The target is an SCP domain-containing protein from Erythrobacteraceae.

Target sequence: MSVISREDLAKLPLGRDMVSVLDLHNQAREDVGSPPLQWNLTLAEHAQEYANVLAETGRLRHSSRVGRENERENLVAGPRAGNTPLGLARVWLDERRDFRVGIFPDVCAGDWSKCAHYTQMIWSTTTDLGCGFASKAYDVLVCRYSPPGNRDGRPVITISRPAAR

Starting minibinder sequence: MSLLELHRELRAAFEAFLAAPNDAEAQRRLMRAATAYEARRGRRGGESLLLLTVADPDRPREGQPFRVPPAFLEFLLSPPR

All structures and outcomes here come from comparing computed models, and none is measured.

Q: Binder Leu50 touches target Val91, Leu52 touches target Val76, Val91 and His117, Val54 rests on target Trp112 and Ser113, and Arg67 pairs with target Glu95. Are p.Leu50Ile, p.Leu52Phe, p.Val54Phe and p.Arg67Met together expected to increase affinity?

A: No; a decrease is expected, so the starting design remains the baseline. Ile50 moves to target Pro79, Phe52 bonds to the backbone of target Ala77, Phe54 meets target Leu60, His62 and Leu75, and Met67 cannot keep the salt bridge. The loop seems to slide along the target, but no single replacement can be blamed.

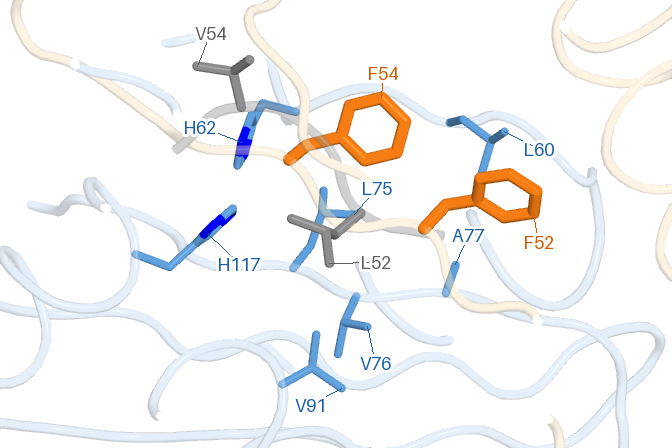
Binder p.Val54Phe and p.Leu52Phe, old side chains gray and new ones orange, with target Leu60, His62, Ala77 and His117 in blue. These views use one predicted model apiece and draw its polar contacts as dashes; the text goes by what most predictions agree on, which may be fewer bonds.

Q: Binder Gln27 contacts target Arg59 and Leu60, Arg43 bonds to target Gly82 and Asn83, Leu50 touches target Val91, and Pro57 lies against target Trp112. What verdict would you predict for p.Gln27Arg, p.Arg43Lys, p.Leu50Ile and p.Pro57Leu?

A: Unfavourable; predicted binding drops sharply. The binder cannot be placed reliably, so repulsion from target Arg59 and a looser loop without proline are only possibilities.

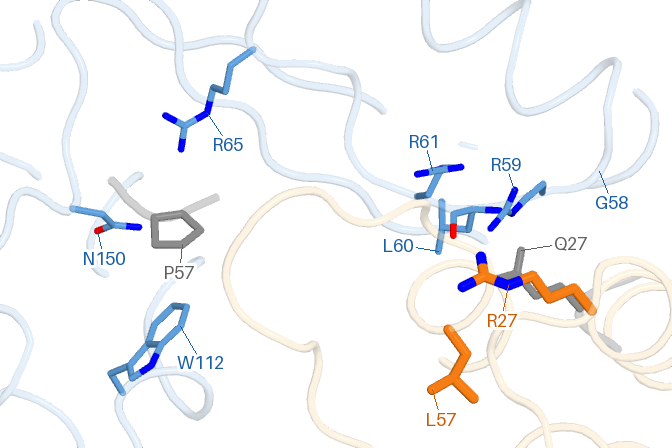
Binder p.Gln27Arg and p.Pro57Leu, overlaid on the baseline pose, with target Arg59, Leu60, Arg65 and Trp112.

Q: Binder Thr53 touches target Leu60 and hydrogen-bonds to target His62. How does p.Thr53Ser compare with the baseline in predicted affinity?

A: It matches closely and is not kept. Ser53 lies against target Val76 instead, suggesting that threonine's methyl group is dispensable.

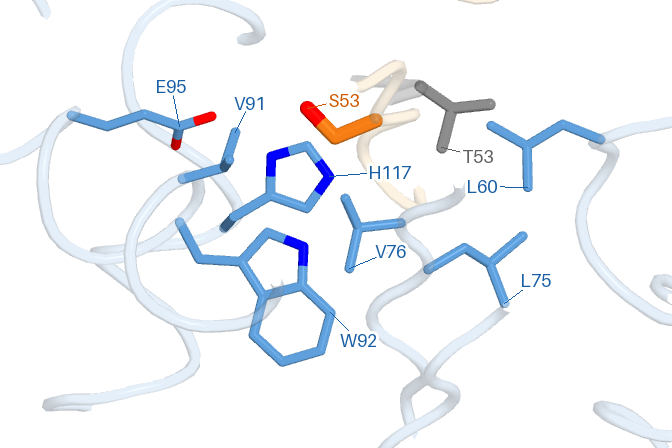
Binder p.Thr53Ser, with the old binder overlaid on the new pose, among target Leu60, Val76 and His117.

Q: Binder Leu49 only grazes target Ala77, Gly78 and Pro79. In what direction, if any, would p.Leu49Arg move predicted binding?

A: Downward. Arg49 finds no steady partner, and binder Asn22, Arg28 and Arg43 each lose a hydrogen bond. A residue with little contact of its own may still influence how the binder sits.

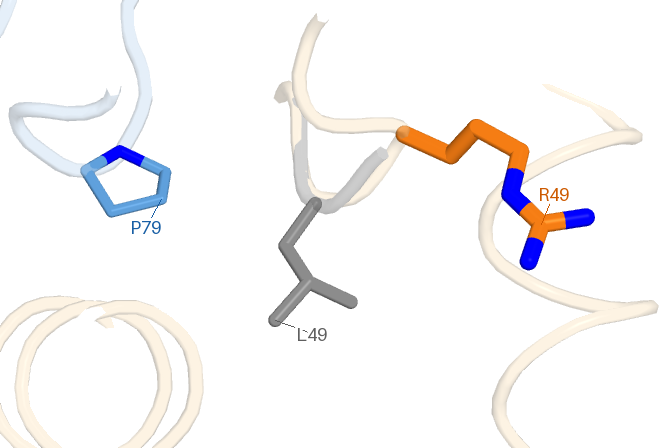
Binder p.Leu49Arg beside target Pro79.

Q: Binder Ala34 and Glu38 rest on target Pro79, Leu51 shares a backbone bond with target Ala77, and Asp58 forms salt bridges with target Arg72 and Arg151. Is the variant with p.Ala34Phe, p.Glu38Asp, p.Leu51Ile and p.Asp58Arg predicted to bind more strongly?

A: No, it is modelled as far weaker, with no dependable placement. Putting a positive charge among the target's arginines is a plausible cause, though the other replacements may contribute.

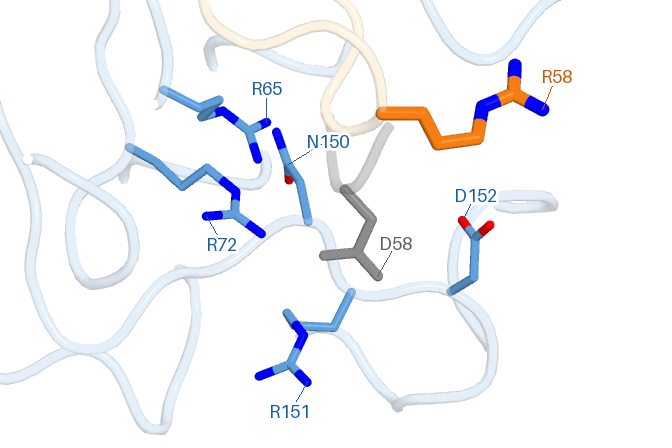
Binder p.Asp58Arg, overlaid on the baseline pose, with target Arg65, Arg72 and Arg151.

Q: Binder Leu50 touches target Val91, Leu51 bonds to target Ala77, binder Arg59 pairs with target Asp152, and Gln64 contacts target His62. Are p.Leu50Phe, p.Leu51Ile, p.Arg59Tyr and p.Gln64Asn expected to increase affinity?

A: No; a decrease is expected. Phe50 moves to target Pro79 while Ile51 takes over target Val91. Tyr59 offers a hydrogen bond in place of a salt bridge, and the shorter Asn64 leaves target His62. These polar changes may account for the decline.

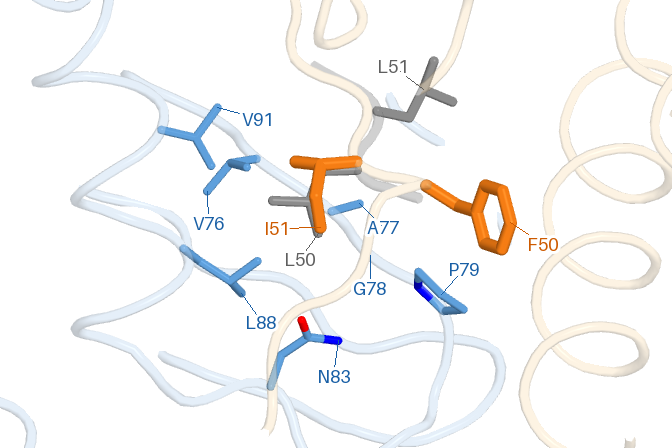
Binder p.Leu51Ile and p.Leu50Phe with target Ala77, Pro79 and Val91.

Q: Binder Ala34 and Glu38 touch target Pro79, Arg43 bonds to target Gly82 and Asn83, and Asp58 pairs with target Arg72 and Arg151. What verdict would you predict for p.Ala34Val, p.Glu38Leu, p.Arg43Pro and p.Asp58Glu?

A: Unfavourable; computed binding falls steeply. Val34 and Leu38 still reach target Pro79, but Pro43 has no lasting contact, and Glu58 forms neither salt bridge despite keeping the charge. Either loss could matter.

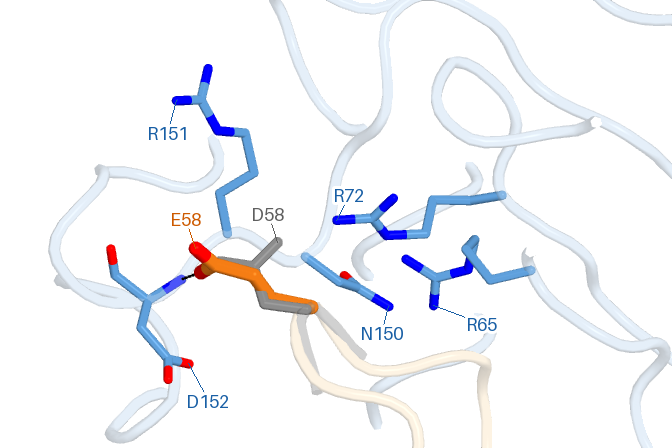
Binder p.Asp58Glu with target Arg65, Arg72, Arg151 and Asp152.

Q: Binder Ala24 touches target Arg59, Arg28 bonds to target Thr57, Arg43 bonds to target Gly82 and Asn83, and Leu50 touches target Val91. How does the variant with p.Ala24Leu, p.Arg28Lys, p.Arg43Gln and p.Leu50Asp compare with the baseline in predicted affinity?

A: It falls far short, and its position on the target is uncertain. A carboxylate is costly to bury against valine, so Asp50 is one suspect.

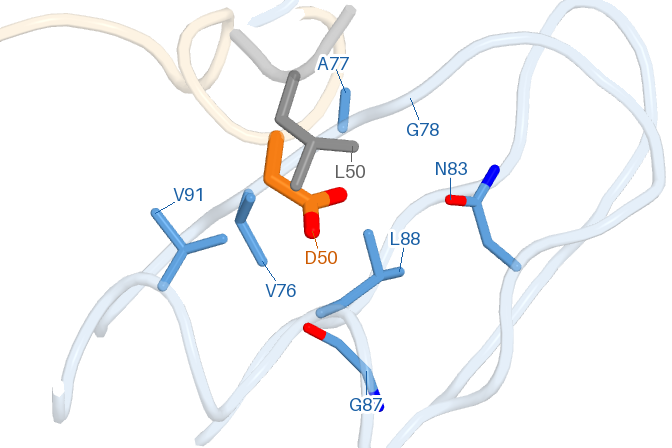
Binder p.Leu50Asp, overlaid on the baseline pose, with target Val76, Leu88 and Val91.

Q: Binder Asp56 forms salt bridges with target Arg65 and Arg68 and bonds to the backbone of target Glu73. In what direction, if any, would p.Asp56Thr move predicted binding?

A: Steeply downward. Thr56 merely brushes target His62, Trp112 and His117, and binder Asp58 loses its bridge to target Arg151. This lone replacement shows the position's weight in the model, probably because its negative charge anchors the loop to the arginines.

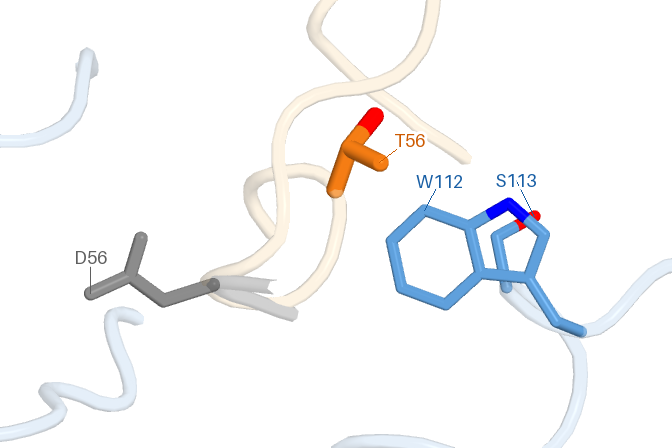
Binder p.Asp56Thr, with the old binder overlaid on the new pose, near target Trp112 and Ser113.

Q: Binder Arg67 forms a salt bridge with target Glu95. Is p.Arg67Trp expected to increase affinity?

A: No; essentially no change is expected, and the baseline stays. Trp67 only skims target Glu95, so this salt bridge appears to contribute little.

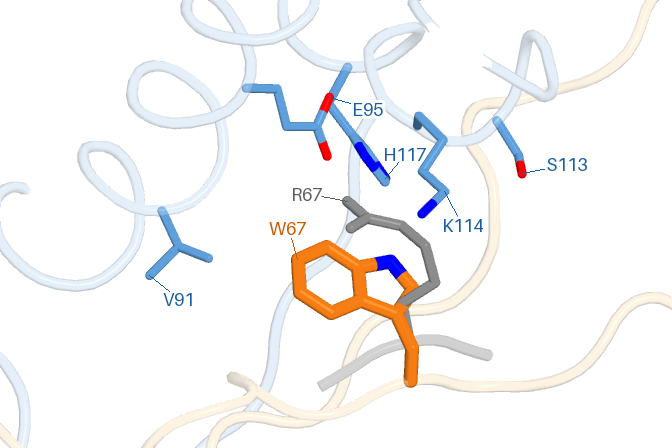
Binder p.Arg67Trp with target Glu95, Ser113 and Lys114.

Q: Binder Asn22 bonds through its backbone to target Arg59, Leu49 grazes target Ala77 to Pro79, Ala55 touches target Ala116, and Phe66 touches target Leu60. What verdict would you predict for p.Asn22Asp, p.Leu49Met, p.Ala55Leu and p.Phe66Tyr?

A: Neutral; predicted binding is flat, and the variant is set aside. Asp22 gains a salt bridge to target Arg59, Leu55 spreads onto target Trp112, Ser113 and His117, and Tyr66 bonds to the backbone of target Leu60, while Met49 has no steady partner. The contacts do not explain why these gains bring no benefit.

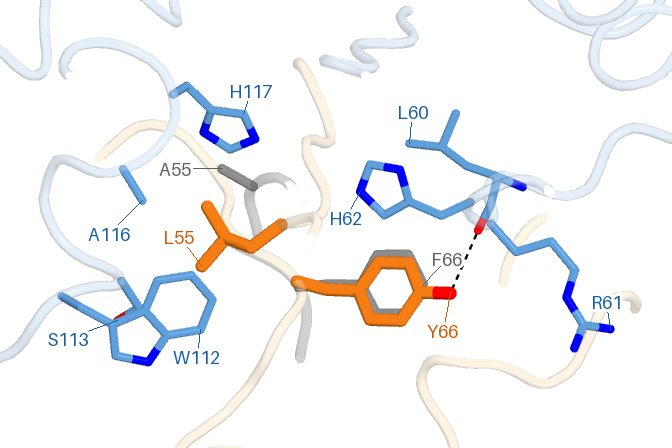
Binder p.Ala55Leu and p.Phe66Tyr with target Leu60, Trp112, Ala116 and His117.

Q: Binder Leu51 makes a backbone-to-backbone hydrogen bond with target Ala77. Is the p.Leu51Gln variant predicted to be a stronger binder than the baseline?

A: Yes, it is modelled as stronger and becomes the baseline. Gln51 lies against target Val91, binder Leu52 takes over the bond to target Ala77, and Leu50 meets target Pro79. Binder Thr53 also gains packing against target His117, and binder Arg61 a salt bridge to target Asp152. The benefit may come from this reseating of the loop, although similar shifts appear in weaker variants with several replacements.

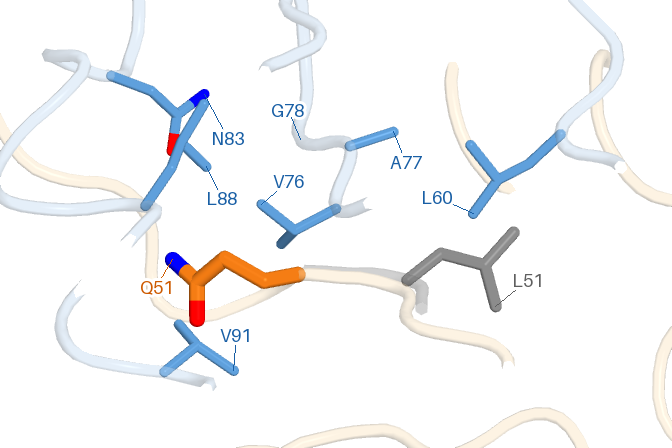
Binder p.Leu51Gln with target Val76, Ala77, Leu88 and Val91.

Q: Binder Arg43 now contacts target Ala81 and Gly82, Glu47 grazes target Gly82 and Arg90, Leu52 contacts target Leu60 and Ala77, and Ala55 rests on target Trp112 and Ser113. How does the variant with p.Arg43Lys, p.Glu47Ala, p.Leu52Pro and p.Ala55Glu compare with the baseline in predicted affinity?

A: It falls far short, and no trustworthy arrangement emerges. Proline lacks an amide hydrogen and restricts the chain, so Pro52 could break the backbone pairing with target Ala77, but its effect is not isolated.

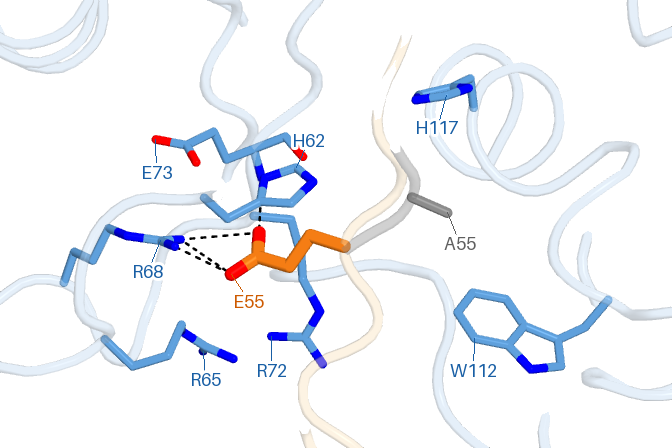
Binder p.Ala55Glu with target His62, Arg65, Glu73 and Trp112.

Q: Binder Val54 touches target Leu60 and His62, and its backbone bonds to target His62 and His117. In what direction, if any, would p.Val54Ile move predicted binding?

A: It stays put, as does the baseline. Ile54 keeps those contacts and also reaches target Leu75. There seems to be room for an extra carbon, but little reward.

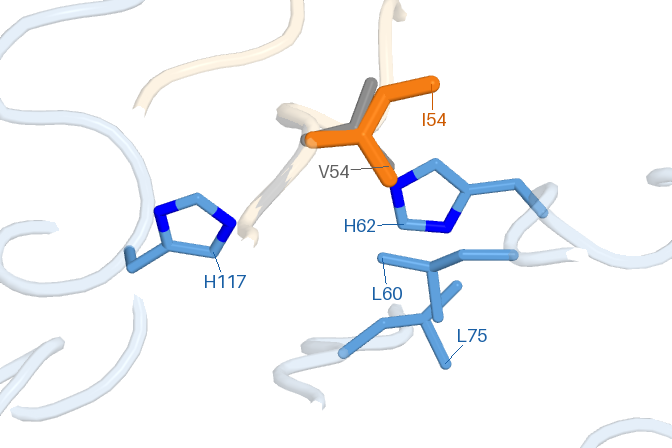
Binder p.Val54Ile with target Leu60, His62, Leu75 and His117.

Q: Binder Ala34 touches target Pro79, Gln51 touches target Val91, Ala55 rests on target Trp112 and Ser113, and Pro60 has no regular partner. Is the variant with p.Ala34Ser, p.Gln51Ile, p.Ala55Gln and p.Pro60Ser predicted to bind more strongly?

A: No, it is modelled as equivalent and is not kept. Ser34 stays on target Pro79, Ile51 touches target Leu88 and Val91, Gln55 bonds to target Ser113 and His117, and Ser60 brushes target Asp152. Glutamine may therefore not be essential at binder position 51, unless the other replacements compensate.

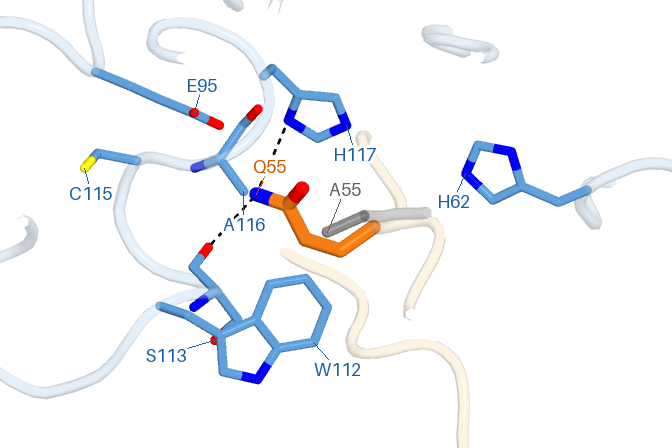
Binder p.Ala55Gln with target Trp112, Ser113, Ala116 and His117.

Q: Binder Ala24 touches target Arg59, Met31 covers target Ala77 to Pro79 and Tyr138, Asp58 contacts target Arg65 and Arg72, and Phe66 touches target Leu60. Are p.Ala24Gly, p.Met31Phe, p.Asp58Glu and p.Phe66Tyr expected to increase affinity?

A: Yes, an increase is expected, and all four enter the baseline. Gly24 makes little contact, Phe31 covers the same patch with a rigid ring, the longer Glu58 forms a salt bridge with target Arg151, and Tyr66 bonds to the backbone of target Leu60. None can take sole credit, and context seems to matter: Glu58 also appears in a much weaker variant, and Tyr66 in a neutral one.

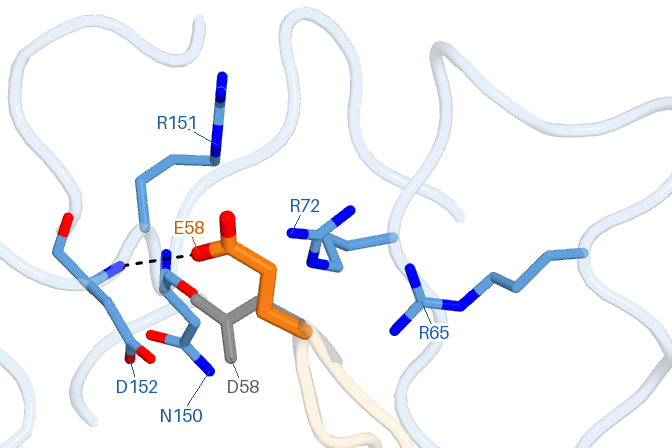
Binder p.Asp58Glu among target Arg65, Arg72, Arg151 and Asp152.

Q: Binder Glu38 touches target Pro79, Ala55 rests on target Trp112 and Ser113, Asp56 pairs with target Arg65 and Arg68, and Arg67 now pairs with target Asp111. What verdict would you predict for p.Glu38Asp, p.Ala55Gln, p.Asp56Phe and p.Arg67Ile?

A: Unfavourable; predicted binding drops greatly. The binder shifts, taking Phe56 to target Leu60 and His62, and Gln55 to target Val76, Trp92 and His117. Asp38 and Ile67 keep only glancing contacts. Losing the salt bridges of Asp56 is the likeliest cause, given the earlier threonine result.

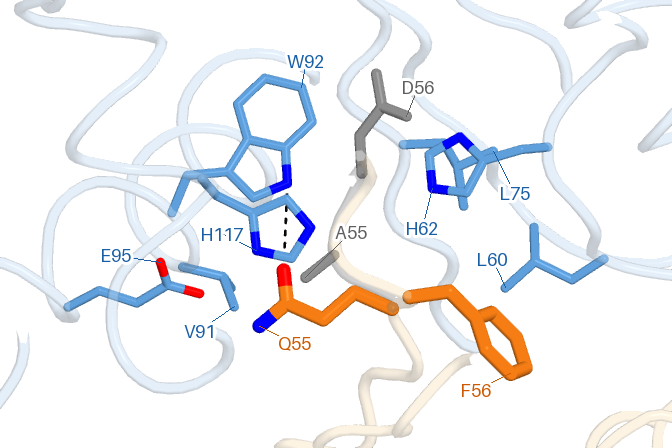
Binder p.Asp56Phe and p.Ala55Gln, with the old binder overlaid on the new pose, among target Leu60, His62, Trp92 and His117.

Q: Binder Arg61 lies against target Trp112 and forms a salt bridge with target Asp152. How does p.Arg61Ile compare with the baseline in predicted affinity?

A: It falls far short, and the complex can no longer be modelled with confidence. Arginine can lie along an aromatic ring while reaching an acid, a double role that short, uncharged isoleucine presumably cannot fill.

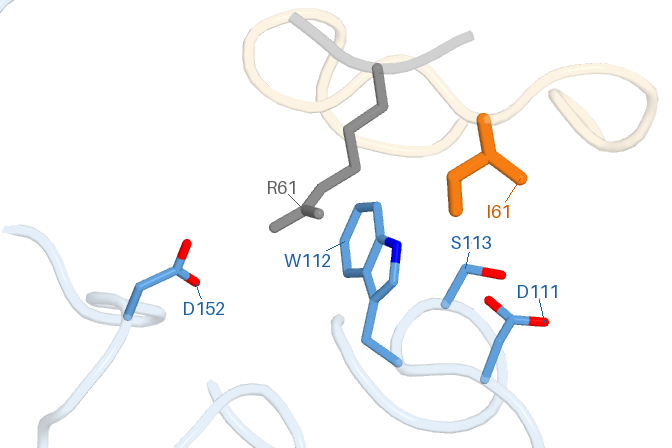
Binder p.Arg61Ile, overlaid on the baseline pose, with target Trp112 and Asp152.

The best design overall carries p.Ala24Gly, p.Met31Phe, p.Leu51Gln, p.Asp58Glu and p.Phe66Tyr. It is predicted to bind better than the starting design, with a confidently modelled interface.

Final sequence: MSLLELHRELRAAFEAFLAAPNDGEAQRRLFRAATAYEARRGRRGGESLLQLTVADPERPREGQPYRVPPAFLEFLLSPPR

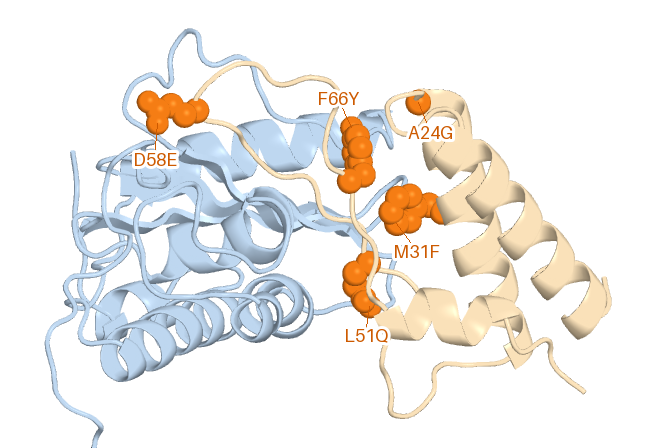
The final complex, with the target pale blue, the binder pale orange and side chains that differ from the start as orange spheres.

The predictions favour a binder loop that matches the target's charges. The clearest requirements are Asp56, facing target Arg65 and Arg68, and binder Arg61, against target Trp112 and Asp152. An acid at binder position 58 suits target Arg151. Earlier in the loop, the models favour Gln51 against target Val91 and aliphatic residues at 52 and 54, whose backbones bond to target Ala77, His62 and His117. Binder Phe31 over target Ala77 to Pro79 and Tyr66 on target Leu60 are favoured as part of a combination. Binder positions 53, 55 and 67 tolerate some variety.

The predictions argue against removing Asp56 or Arg61 from the binder, or placing arginine at its position 49. Less certainly, since these replacements never come alone, they disfavour a positive charge at 58, an acid at 50, proline at 52 and the loss of binder Arg43.